A tyrosine sits on one of the target's helices, offering a partner both an aromatic ring to lean on and a hydroxyl to hydrogen bond with. Around it lies our site, a nonpolar patch edged with charged side chains. The protein is the bifunctional transcriptional activator/DNA repair enzyme AdaA from Gammaproteobacteria, though we may be looking at just one domain.

Here is the target: MTTNQKFKKLSAGRGYIADNYQVPLSLSGIAKHSNMSPYYFLRAFKDTFGETPNEFLIRLRVEKAKKMLIMENLSVSEICERVGYISLGSFSSLFLKQTGMAPTLYRRKLWALSTEAYCFPSQAIPACYAYHFLGKLAS

And here is our starting minibinder, 89 residues long: MSLPQQFAIILSLGLKGKNSDSLKEKEALKAEIKKNIEEAIKEFPTPENIKIYNRFKEKAKNASVDDFLYLLMDFLAFMQDEYERAQAQ

Predicted structure:
């Protein structure tokens, strides 16, 4: 198998993870999408991409959760469920481990910047974003 | 001007870029944002600020316009957290 063929097969497995991160995934199921045995897939994936399939899955789920924390009017519990976690406690601990901040703290840091921007000359945050993320504008 | 005030201005530029229909304006705002970030980091060049900035730079290198705003807000969240931790010392 050529290096180019190996890379294409591993990328198919990586793409499968990216398309299905919201549900439980097994190493054997992912490796099947690369036409590789699970053990060979694990090693080859890590050698090629610099992280294991599970490390990639975790990183992807956290990245999706960050986007939802910023952009969506969803509770942390709803976000947890949407990125494939059953337990809010497990999600929150993993998010903290991966980012250095709890999910609620991560969301609140942008609130602090928006409060500072309110006290500053009018480079206006669009009203729909301010209302959604910060609640209604303070007077 | 305080560091949080600088980052609030940067956030407003990012949101303006997101709401623009002009690719030319989006690219101009992106360049202006990068310049303002570089100036802020030069003024406050702590090891941790530089570490956060380098992470942002690498992620933003090939980012789409939509991904750039997300990456910017992520960067600002971590910069604000670092500022608050430094103030607590």
């Amino acid at each position: 198998m050529t290096t180019n063929q190996k890379f294409k097969k591993l990328s198919a497995g990586r793409g499968y993870i990216a398309d299905n991160y919201q549900v439980p995934l097994s190493l054997s199921g992912i490796a099947k999408h690369s036409n590789m045995s699970p053990y060979y897939f694990l090693r080859a994936f890590k050698d090629t991409f610099g992280e294991t399939p599970n490390e990639f899955l975790i990183r992807l789920r956290v990245e999706k959760a960050k986007k939802m924390l910023i952009m969506e009017n969803l509770s942390v519990s709803e976000i947890c469920e949407r990125v494939g976690y059953i337990s809010l406690g497990s999600f929150s601990s993993l998010f903290l481990k991966q980012t250095g901040m709890a999910p609620t703290l991560y969301r609140r840091k942008l609130w602090a910047l928006s409060t500072e921007a309110y006290c500053f000359p009018s480079q206006a945050i669009p009203a729909c974003y301010a209302y959604h993320f910060l609640g209604k504008l303070a007077s | 001007m305080s560091l949080p005030q600088q980052f609030a201005i940067i956030l407003s530029l990012g949101l303006k870029g997101k709401n623009s229909d002009s690719l030319k304006e989006k690219e101009a705002l992106k360049a202006e944002i990068k310049k303002n970030i570089e100036e802020a980091i030069k003024e406050f060049p702590t090891p941790e600020n530089i570490k956060i900035y380098n992470r942002f730079k690498e992620k933003a290198k090939n980012a789409s316009v939509d991904d750039f705003l997300y990456l910017l807000m992520d960067f600002l969240a971590f910069m604000q957290d670092e500022y608050e931790r430094a103030q607590a010392q």

Every structure and every effect on binding I describe is computed, not measured.

The binder meets the target mainly through helices 1 and 4. Helix 1 makes largely nonpolar contacts, while helix 4 covers that tyrosine, the target's Tyr106, and pairs acidic side chains with target lysines. We compare each variant with the best design so far, which I call the template.

If we introduce Met73Lys, in the binder's helix 4, what we expect to see is looser binding. The methionine rests against the target's Ile70 and Leu110, and with lysine the binder can no longer be placed reliably. Presumably a charge is costly to bury against hydrocarbon. We keep the methionine.

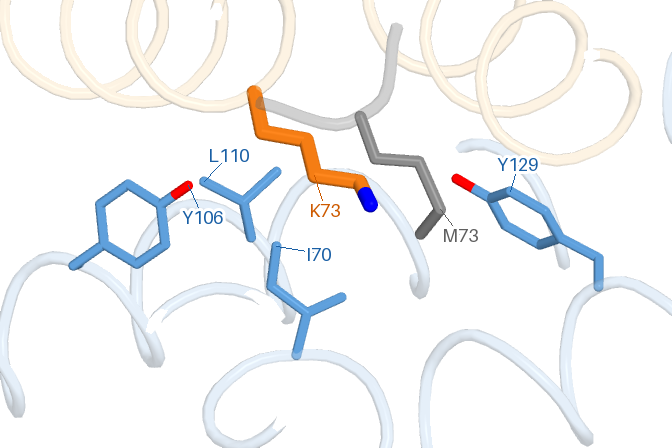
Met73Lys, with the old side chain in gray, the new one in orange, and target Ile70, Tyr106, Leu110 and Tyr129 in blue. Throughout, dashed lines are the polar contacts of just the one model drawn; the discussion ignores those that don't recur across predictions.

Ala77Gly, a turn further along, is likely a setback. The alanine's methyl group nestles against the target's Tyr106 and Leu110, and without it the modelled complex becomes uncertain. Glycine both removes that packing and makes a helix floppier, and either could be responsible. Alanine stays.

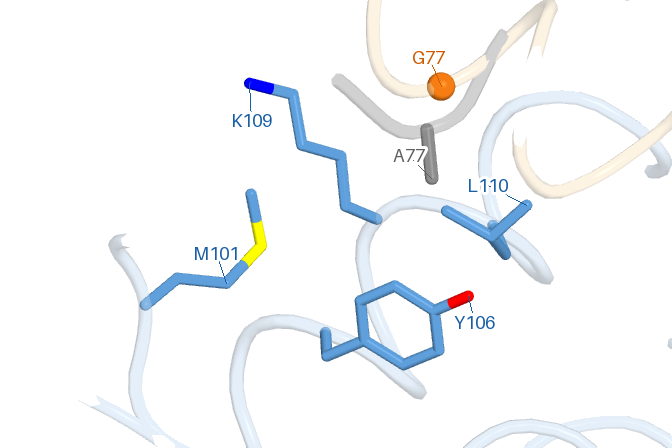
Ala77Gly among target Met101, Tyr106, Lys109 and Leu110.

The likely effect of Met73Leu is that binding gets much stronger. Leucine keeps the contact with target Ile70 and gives up Leu110, and the whole binder shifts. Its Leu15 reaches target Met71, its Ile9 leaves target Phe120, and its Lys59 escapes the like charge of target Lys66. Binder Asp67 trades a salt bridge with Lys67 for one with Arg59, though it also nears the target's acidic Glu63. The benefit may come from this reseating as a whole. This variant becomes the template.

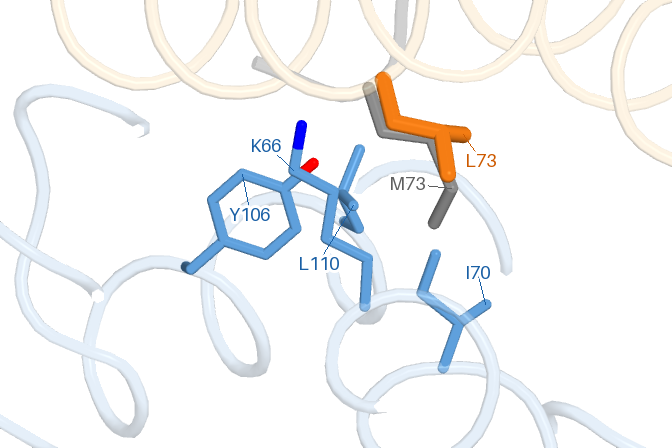
Met73Leu, with the old binder laid onto the new pose, beside target Lys66, Ile70, Tyr106 and Leu110.

The Asn19Trp variant, altered in helix 1, is predicted to bind the target far worse. The asparagine only grazes target Lys67 and Met71, whereas tryptophan leans on Ile125, and the binder moves. Its Leu15 exchanges target Met71 for Ile125, and its Pro4 leaves target Glu116. The bridge to Arg59 breaks, and binder Lys59 pairs with target Glu63 but is back beside Lys66. The big ring seems to find its contact at the expense of the overall fit, so we leave it out.

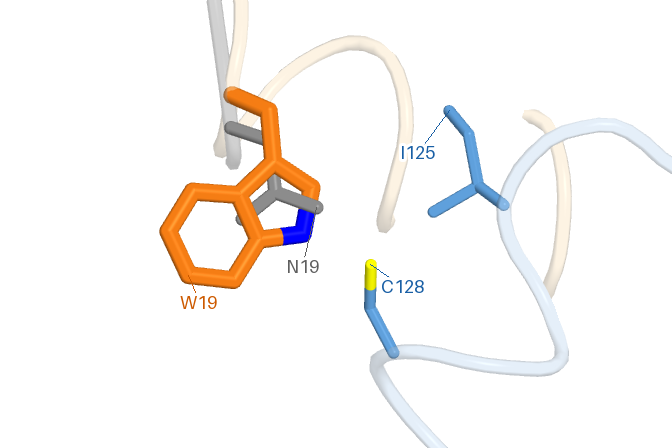
Asn19Trp, with the old binder laid onto the new pose, near target Ile125 and Cys128.

As far as predicted binding goes, Phe7Leu is highly beneficial. Both side chains reach from helix 1 to the target's Leu113, and elsewhere binder Leu15 merely loses touch with Met71, so the contacts don't explain the gain. Perhaps leucine nests against another leucine more comfortably than a flat ring does. The template now carries Leu7 and Leu73.

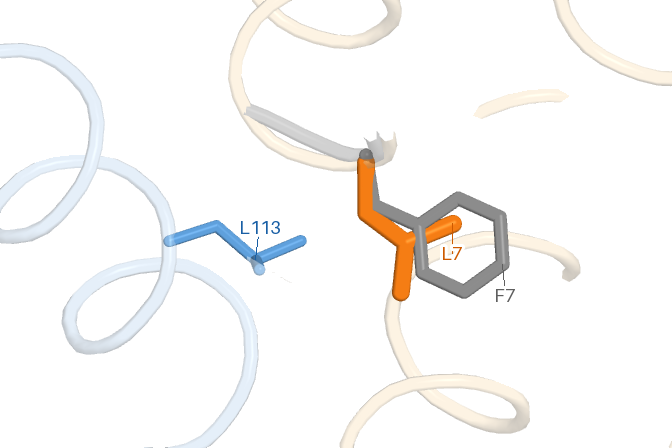
Phe7Leu next to target Leu113.

If we introduce Glu84Tyr, near the end of helix 4, we expect much looser binding. The glutamate lies along the target's Lys109 and forms a salt bridge with it, while tyrosine just brushes Lys109 and Glu116. The binder's Asp74 also loses target Thr99, and its Gln80 loses target Ala112. We appear to surrender a charge pair for very little, and the glutamate stays.

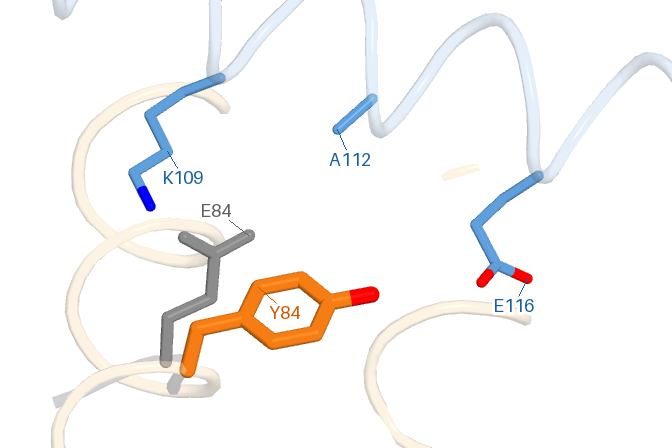
Glu84Tyr with target Lys109, Ala112 and Glu116.

Leu7Arg is likely a major setback. Where leucine sits against the target's Leu113, arginine leaves us without a trustworthy arrangement of the two proteins. You might hope for a salt bridge to the nearby target Glu116, but the position seems to call for a nonpolar side chain. We hold on to leucine.

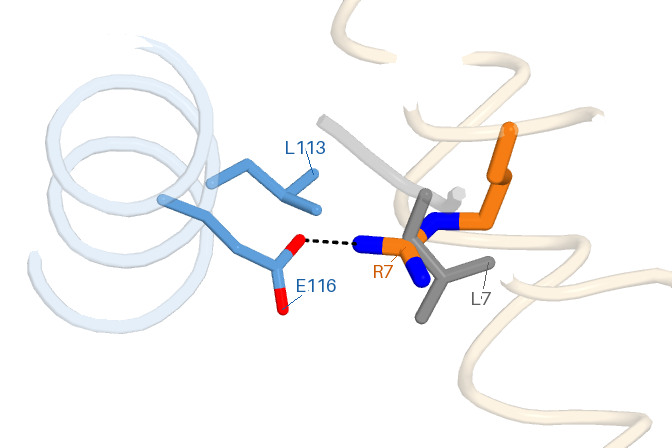
Leu7Arg near target Leu113 and Glu116.

The likely effect of Leu11Phe is that binding gets neither stronger nor weaker. This helix 1 leucine skims the target's Leu110, Leu113 and Ser114, and phenylalanine makes fuller contact with the last two. Binder Leu76 also gains Leu113, while Asp74 slips from target Thr99. The gains and the loss may cancel, and the template is unchanged.

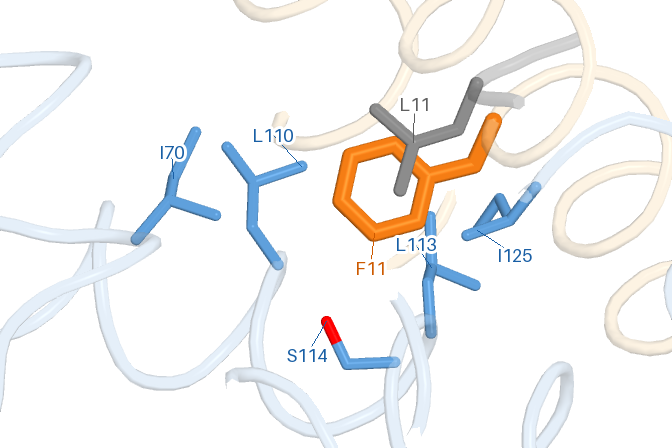
Leu11Phe among target Ile70, Leu110, Leu113, Ser114 and Ile125.

The Ala8Leu variant is predicted to bind the target worse. The alanine, in helix 1, fits against the target's Ala117, and leucine goes to Leu113 instead. Over on helix 4, Asp74 and Phe78 both lose target Thr99. My reading is that a small side chain here lets the binder sit close, so we keep alanine.

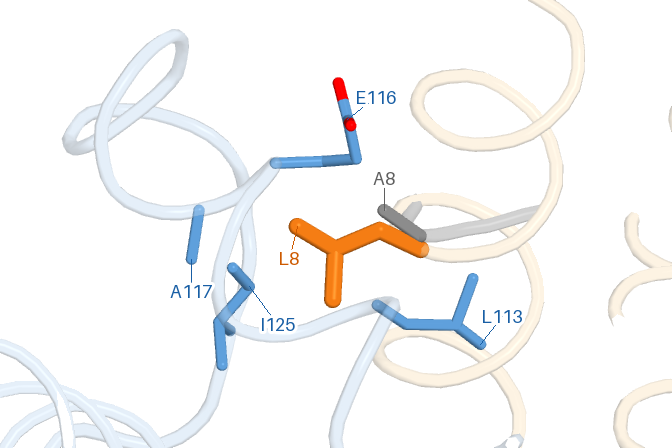
Ala8Leu beside target Leu113, Glu116, Ala117 and Ile125.

As far as predicted binding goes, Asp74Lys is severely detrimental. Consider what this helix 4 aspartate does on the target: it forms a salt bridge with Lys66, touches Thr99 and Tyr106, and hydrogen bonds to Tyr106 through both side chain and backbone. With lysine, no dependable binding geometry emerges. Reversing the charge probably repels Lys66 and takes an acceptor away from the tyrosine. The aspartate remains.

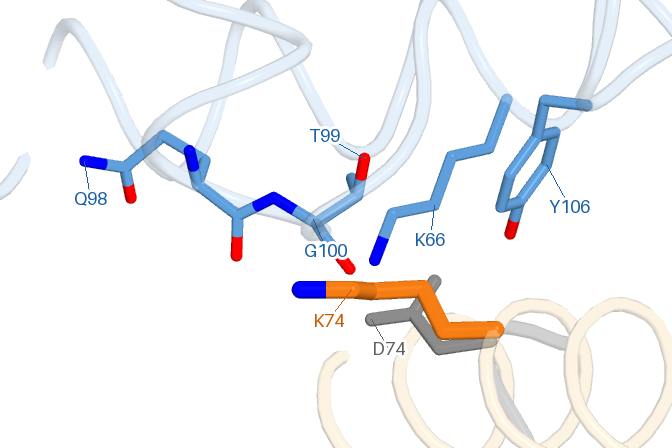
Asp74Lys, laid onto the earlier design's pose, with target Lys66, Gln98, Thr99, Gly100 and Tyr106.

If we introduce Leu73Val, what we see in the prediction is much looser binding. Yet valine touches more of the target, adding Tyr106 and Leu110 to leucine's Ile70. Next door, however, binder Asp74 loses Thr99 and its backbone hydrogen bond to Tyr106. Valine branches right beside the backbone and suits helices less well than leucine or methionine, which may unsettle that neighbor. Leucine keeps its place.

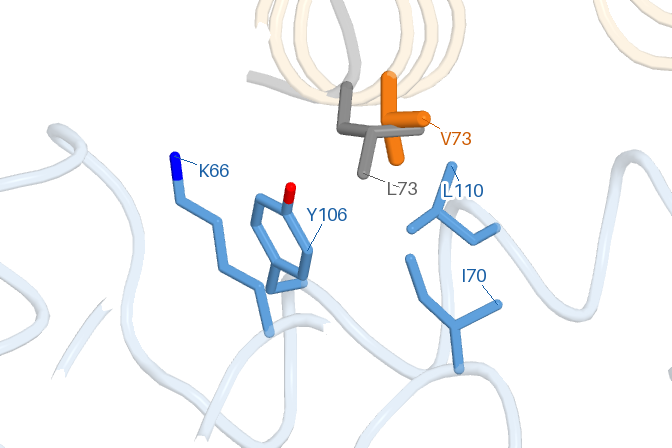
Leu73Val among target Lys66, Ile70, Tyr106 and Leu110.

Glu84Trp is likely a large step backward. Tryptophan cannot reproduce the glutamate's salt bridge to target Lys109, and the binder's placement becomes doubtful. Both aromatic swaps here therefore suggest that the charge matters, although their bulk could also be at fault. We stay with glutamate.

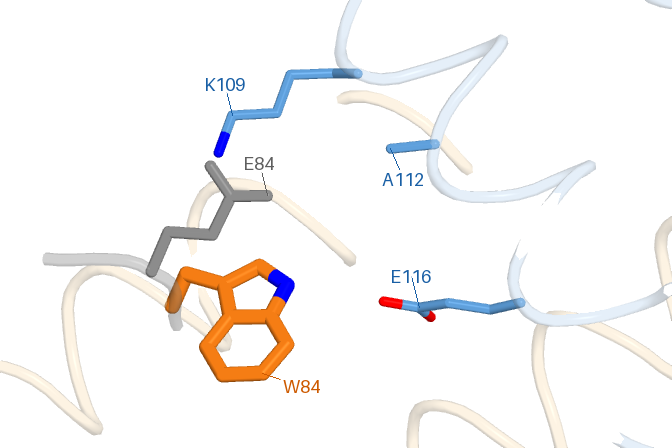
Glu84Trp near target Lys109, Ala112 and Glu116.

The likely effect of Pro4Ala is that binding gets weaker. Either residue touches the target's Glu116, and binder Leu76 even picks up target Leu113, so the contacts offer no explanation. Proline often sits well at the start of a helix, and its rigidity may help set up helix 1. It stays in the template.

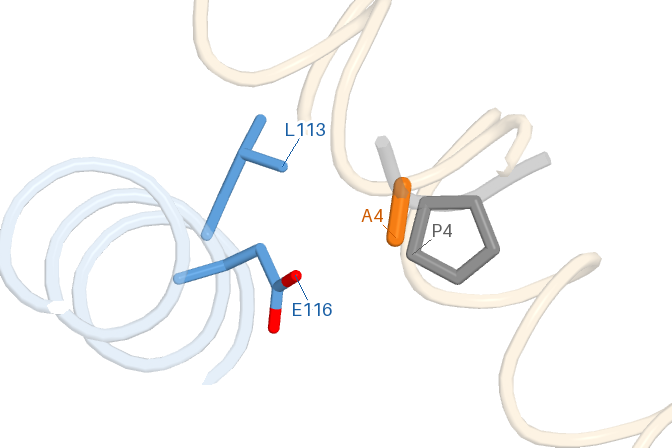
Pro4Ala beside target Leu113 and Glu116.

The Asp67Ile variant is expected to bind the target about as well as the template. This helix 4 aspartate bridges to target Arg59 but lies close to Glu63, and isoleucine simply rests on the arginine. Meanwhile binder Tyr70 gains packing and a backbone hydrogen bond with target Lys66, and binder Phe78 leaves Thr99. Removing an attraction and a repulsion together may be an even trade. We don't carry it forward.

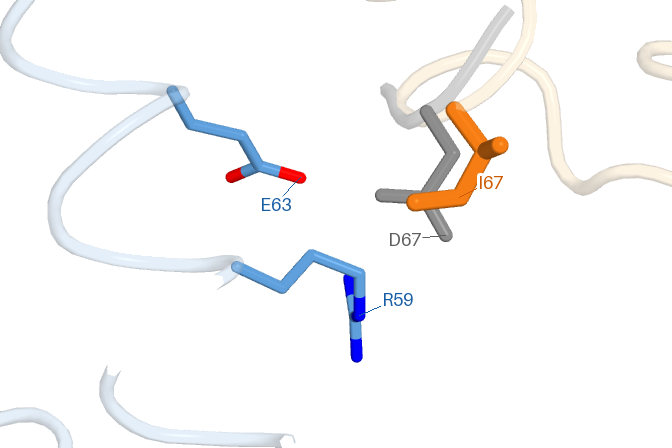
Asp67Ile with target Arg59 and Glu63.

As far as predicted binding goes, Ser12Tyr is neutral. From helix 1, serine touches the target's Ile125, while tyrosine spreads across Ala124, Ile125, Pro126 and Tyr129. The binder's Gln5, Ile9 and Leu15 gain target contacts too. Why all that added contact brings no clear benefit isn't evident from the structure. The template keeps serine.

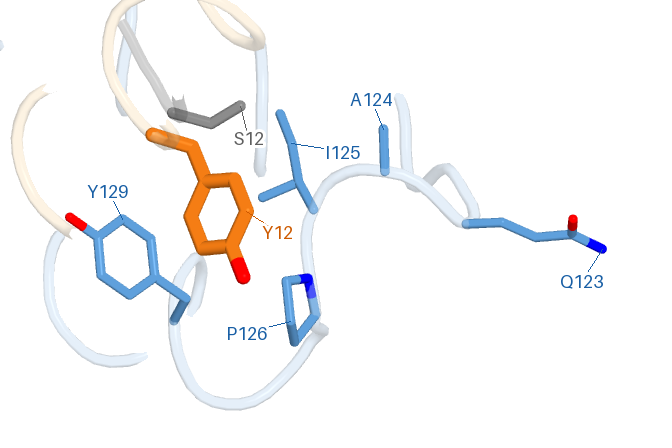
Ser12Tyr alongside target Gln123, Ala124, Ile125, Pro126 and Tyr129.

If we introduce Lys18Ile, also in helix 1, we expect tighter binding. The lysine has no lasting contact with the target, but isoleucine settles against its Lys67. Binder Asn19 now hydrogen bonds to that same lysine and touches target Met71, and binder Tyr70 meets target Lys66. Plausibly, replacing a positive charge with a nonpolar group lets the binder draw up to these lysines. Ile18 joins Leu7 and Leu73 in the template.

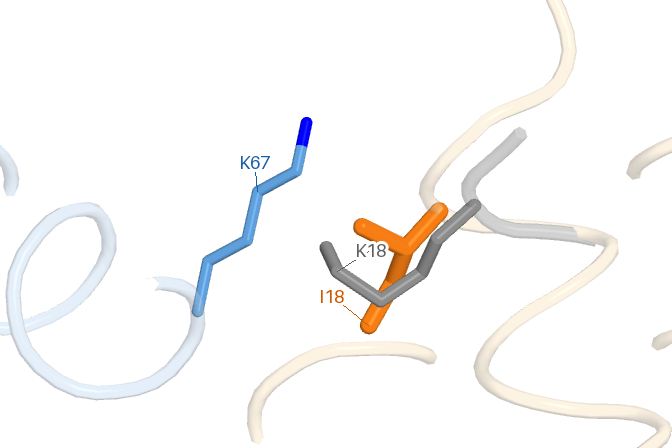
Lys18Ile next to target Lys67.

Tyr70His is likely a wash. This helix 4 tyrosine lies against the target's Glu63 and Lys66. Histidine keeps the Glu63 contact and meets Lys66 through a backbone hydrogen bond instead. The smaller ring apparently serves about as well, and we retain tyrosine.

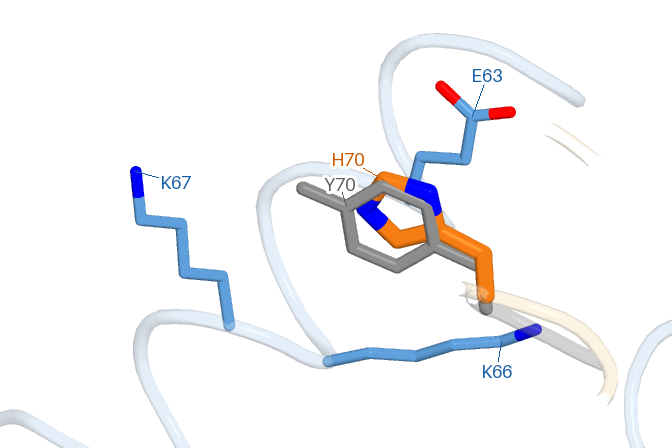
Tyr70His beside target Glu63, Lys66 and Lys67.

The likely effect of Asp81Ile is that binding holds about steady. The aspartate, in helix 4, touches target Met101 and Lys109 and forms a salt bridge with the lysine. Isoleucine loses the bridge but keeps both contacts and adds target Leu105, while binder Ser12 picks up Ile125. Nonpolar packing may make up for the charge, particularly with Glu84 still paired to Lys109. The template stays as it is.

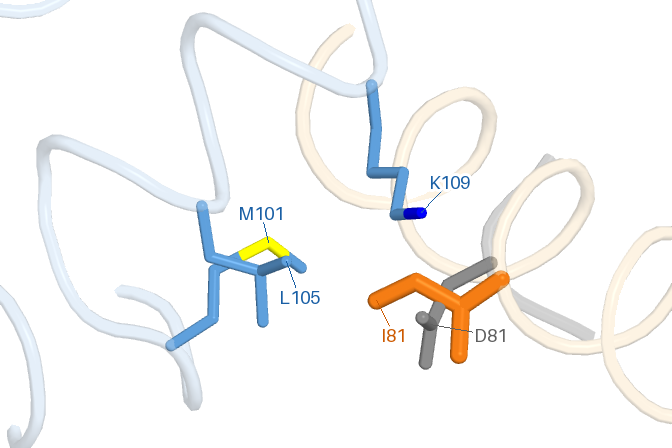
Asp81Ile among target Met101, Leu105 and Lys109.

The Asp74Leu variant is predicted to bind the target far worse. Leucine has roughly the shape of aspartate, but its side chain offers no salt bridge to target Lys66 and no hydrogen bond to Tyr106, and the binder finds no convincing seat. Taken with the lysine swap, this points to the carboxylate itself as what matters. We keep Asp74.

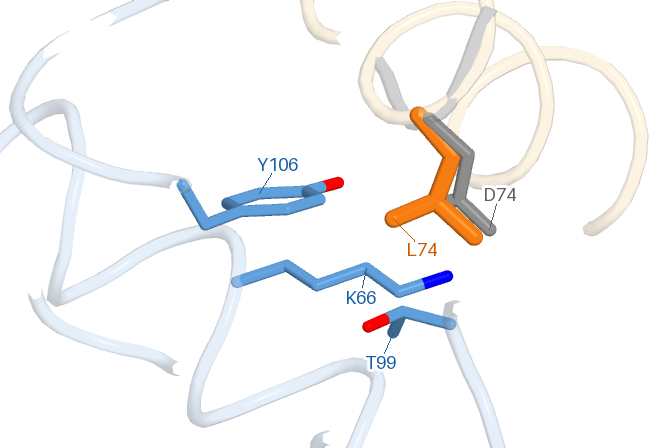
Asp74Leu, laid onto the earlier design's pose, with target Lys66, Thr99 and Tyr106.

The best design of the series thus carries Phe7Leu, Lys18Ile and Met73Leu. Its interface is modelled with confidence, and it is predicted to bind far better than the starting design.

Here is its sequence: MSLPQQLAIILSLGLKGINSDSLKEKEALKAEIKKNIEEAIKEFPTPENIKIYNRFKEKAKNASVDDFLYLLLDFLAFMQDEYERAQAQ

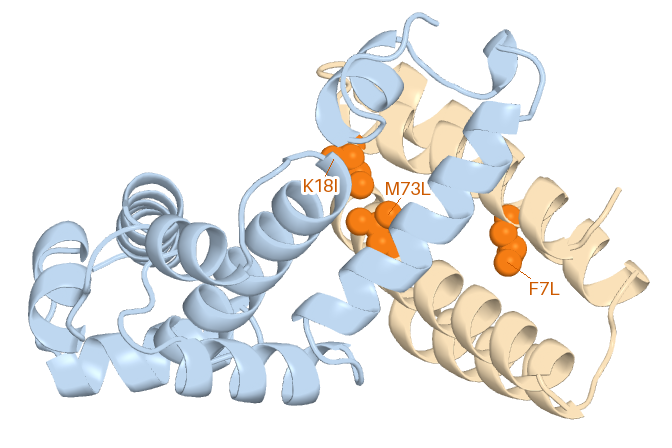
The whole final complex, with the target in pale blue, the binder in pale orange, and side chains that differ from the start as orange spheres.

So what does this target want from a binder? On helix 4, the predictions favor an aspartate at position 74, facing the target's Lys66 and Tyr106, and a glutamate at 84, facing its Lys109. They prefer alanine to glycine at 77. At 73 they prefer leucine to methionine, valine or lysine, perhaps for how it seats the helix, since it is not itself a prominent contact in the final complex.

On helix 1, they favor nonpolar side chains of modest size: proline at 4, leucine at 7 against target Leu113, alanine at 8 against target Ala117, and isoleucine at 18 against target Lys67. Binder positions 11, 12, 67, 70 and 81 look more forgiving, at least for the one alternative tried at each.

They count against positive charges at 7 and 73, losing the carboxylate at 74, aromatic rings at 84, and extra bulk at 8 and 19. And they give us no reason to chase contact for its own sake, because a side chain that touches more of this target can leave predicted binding unchanged, or make it much worse.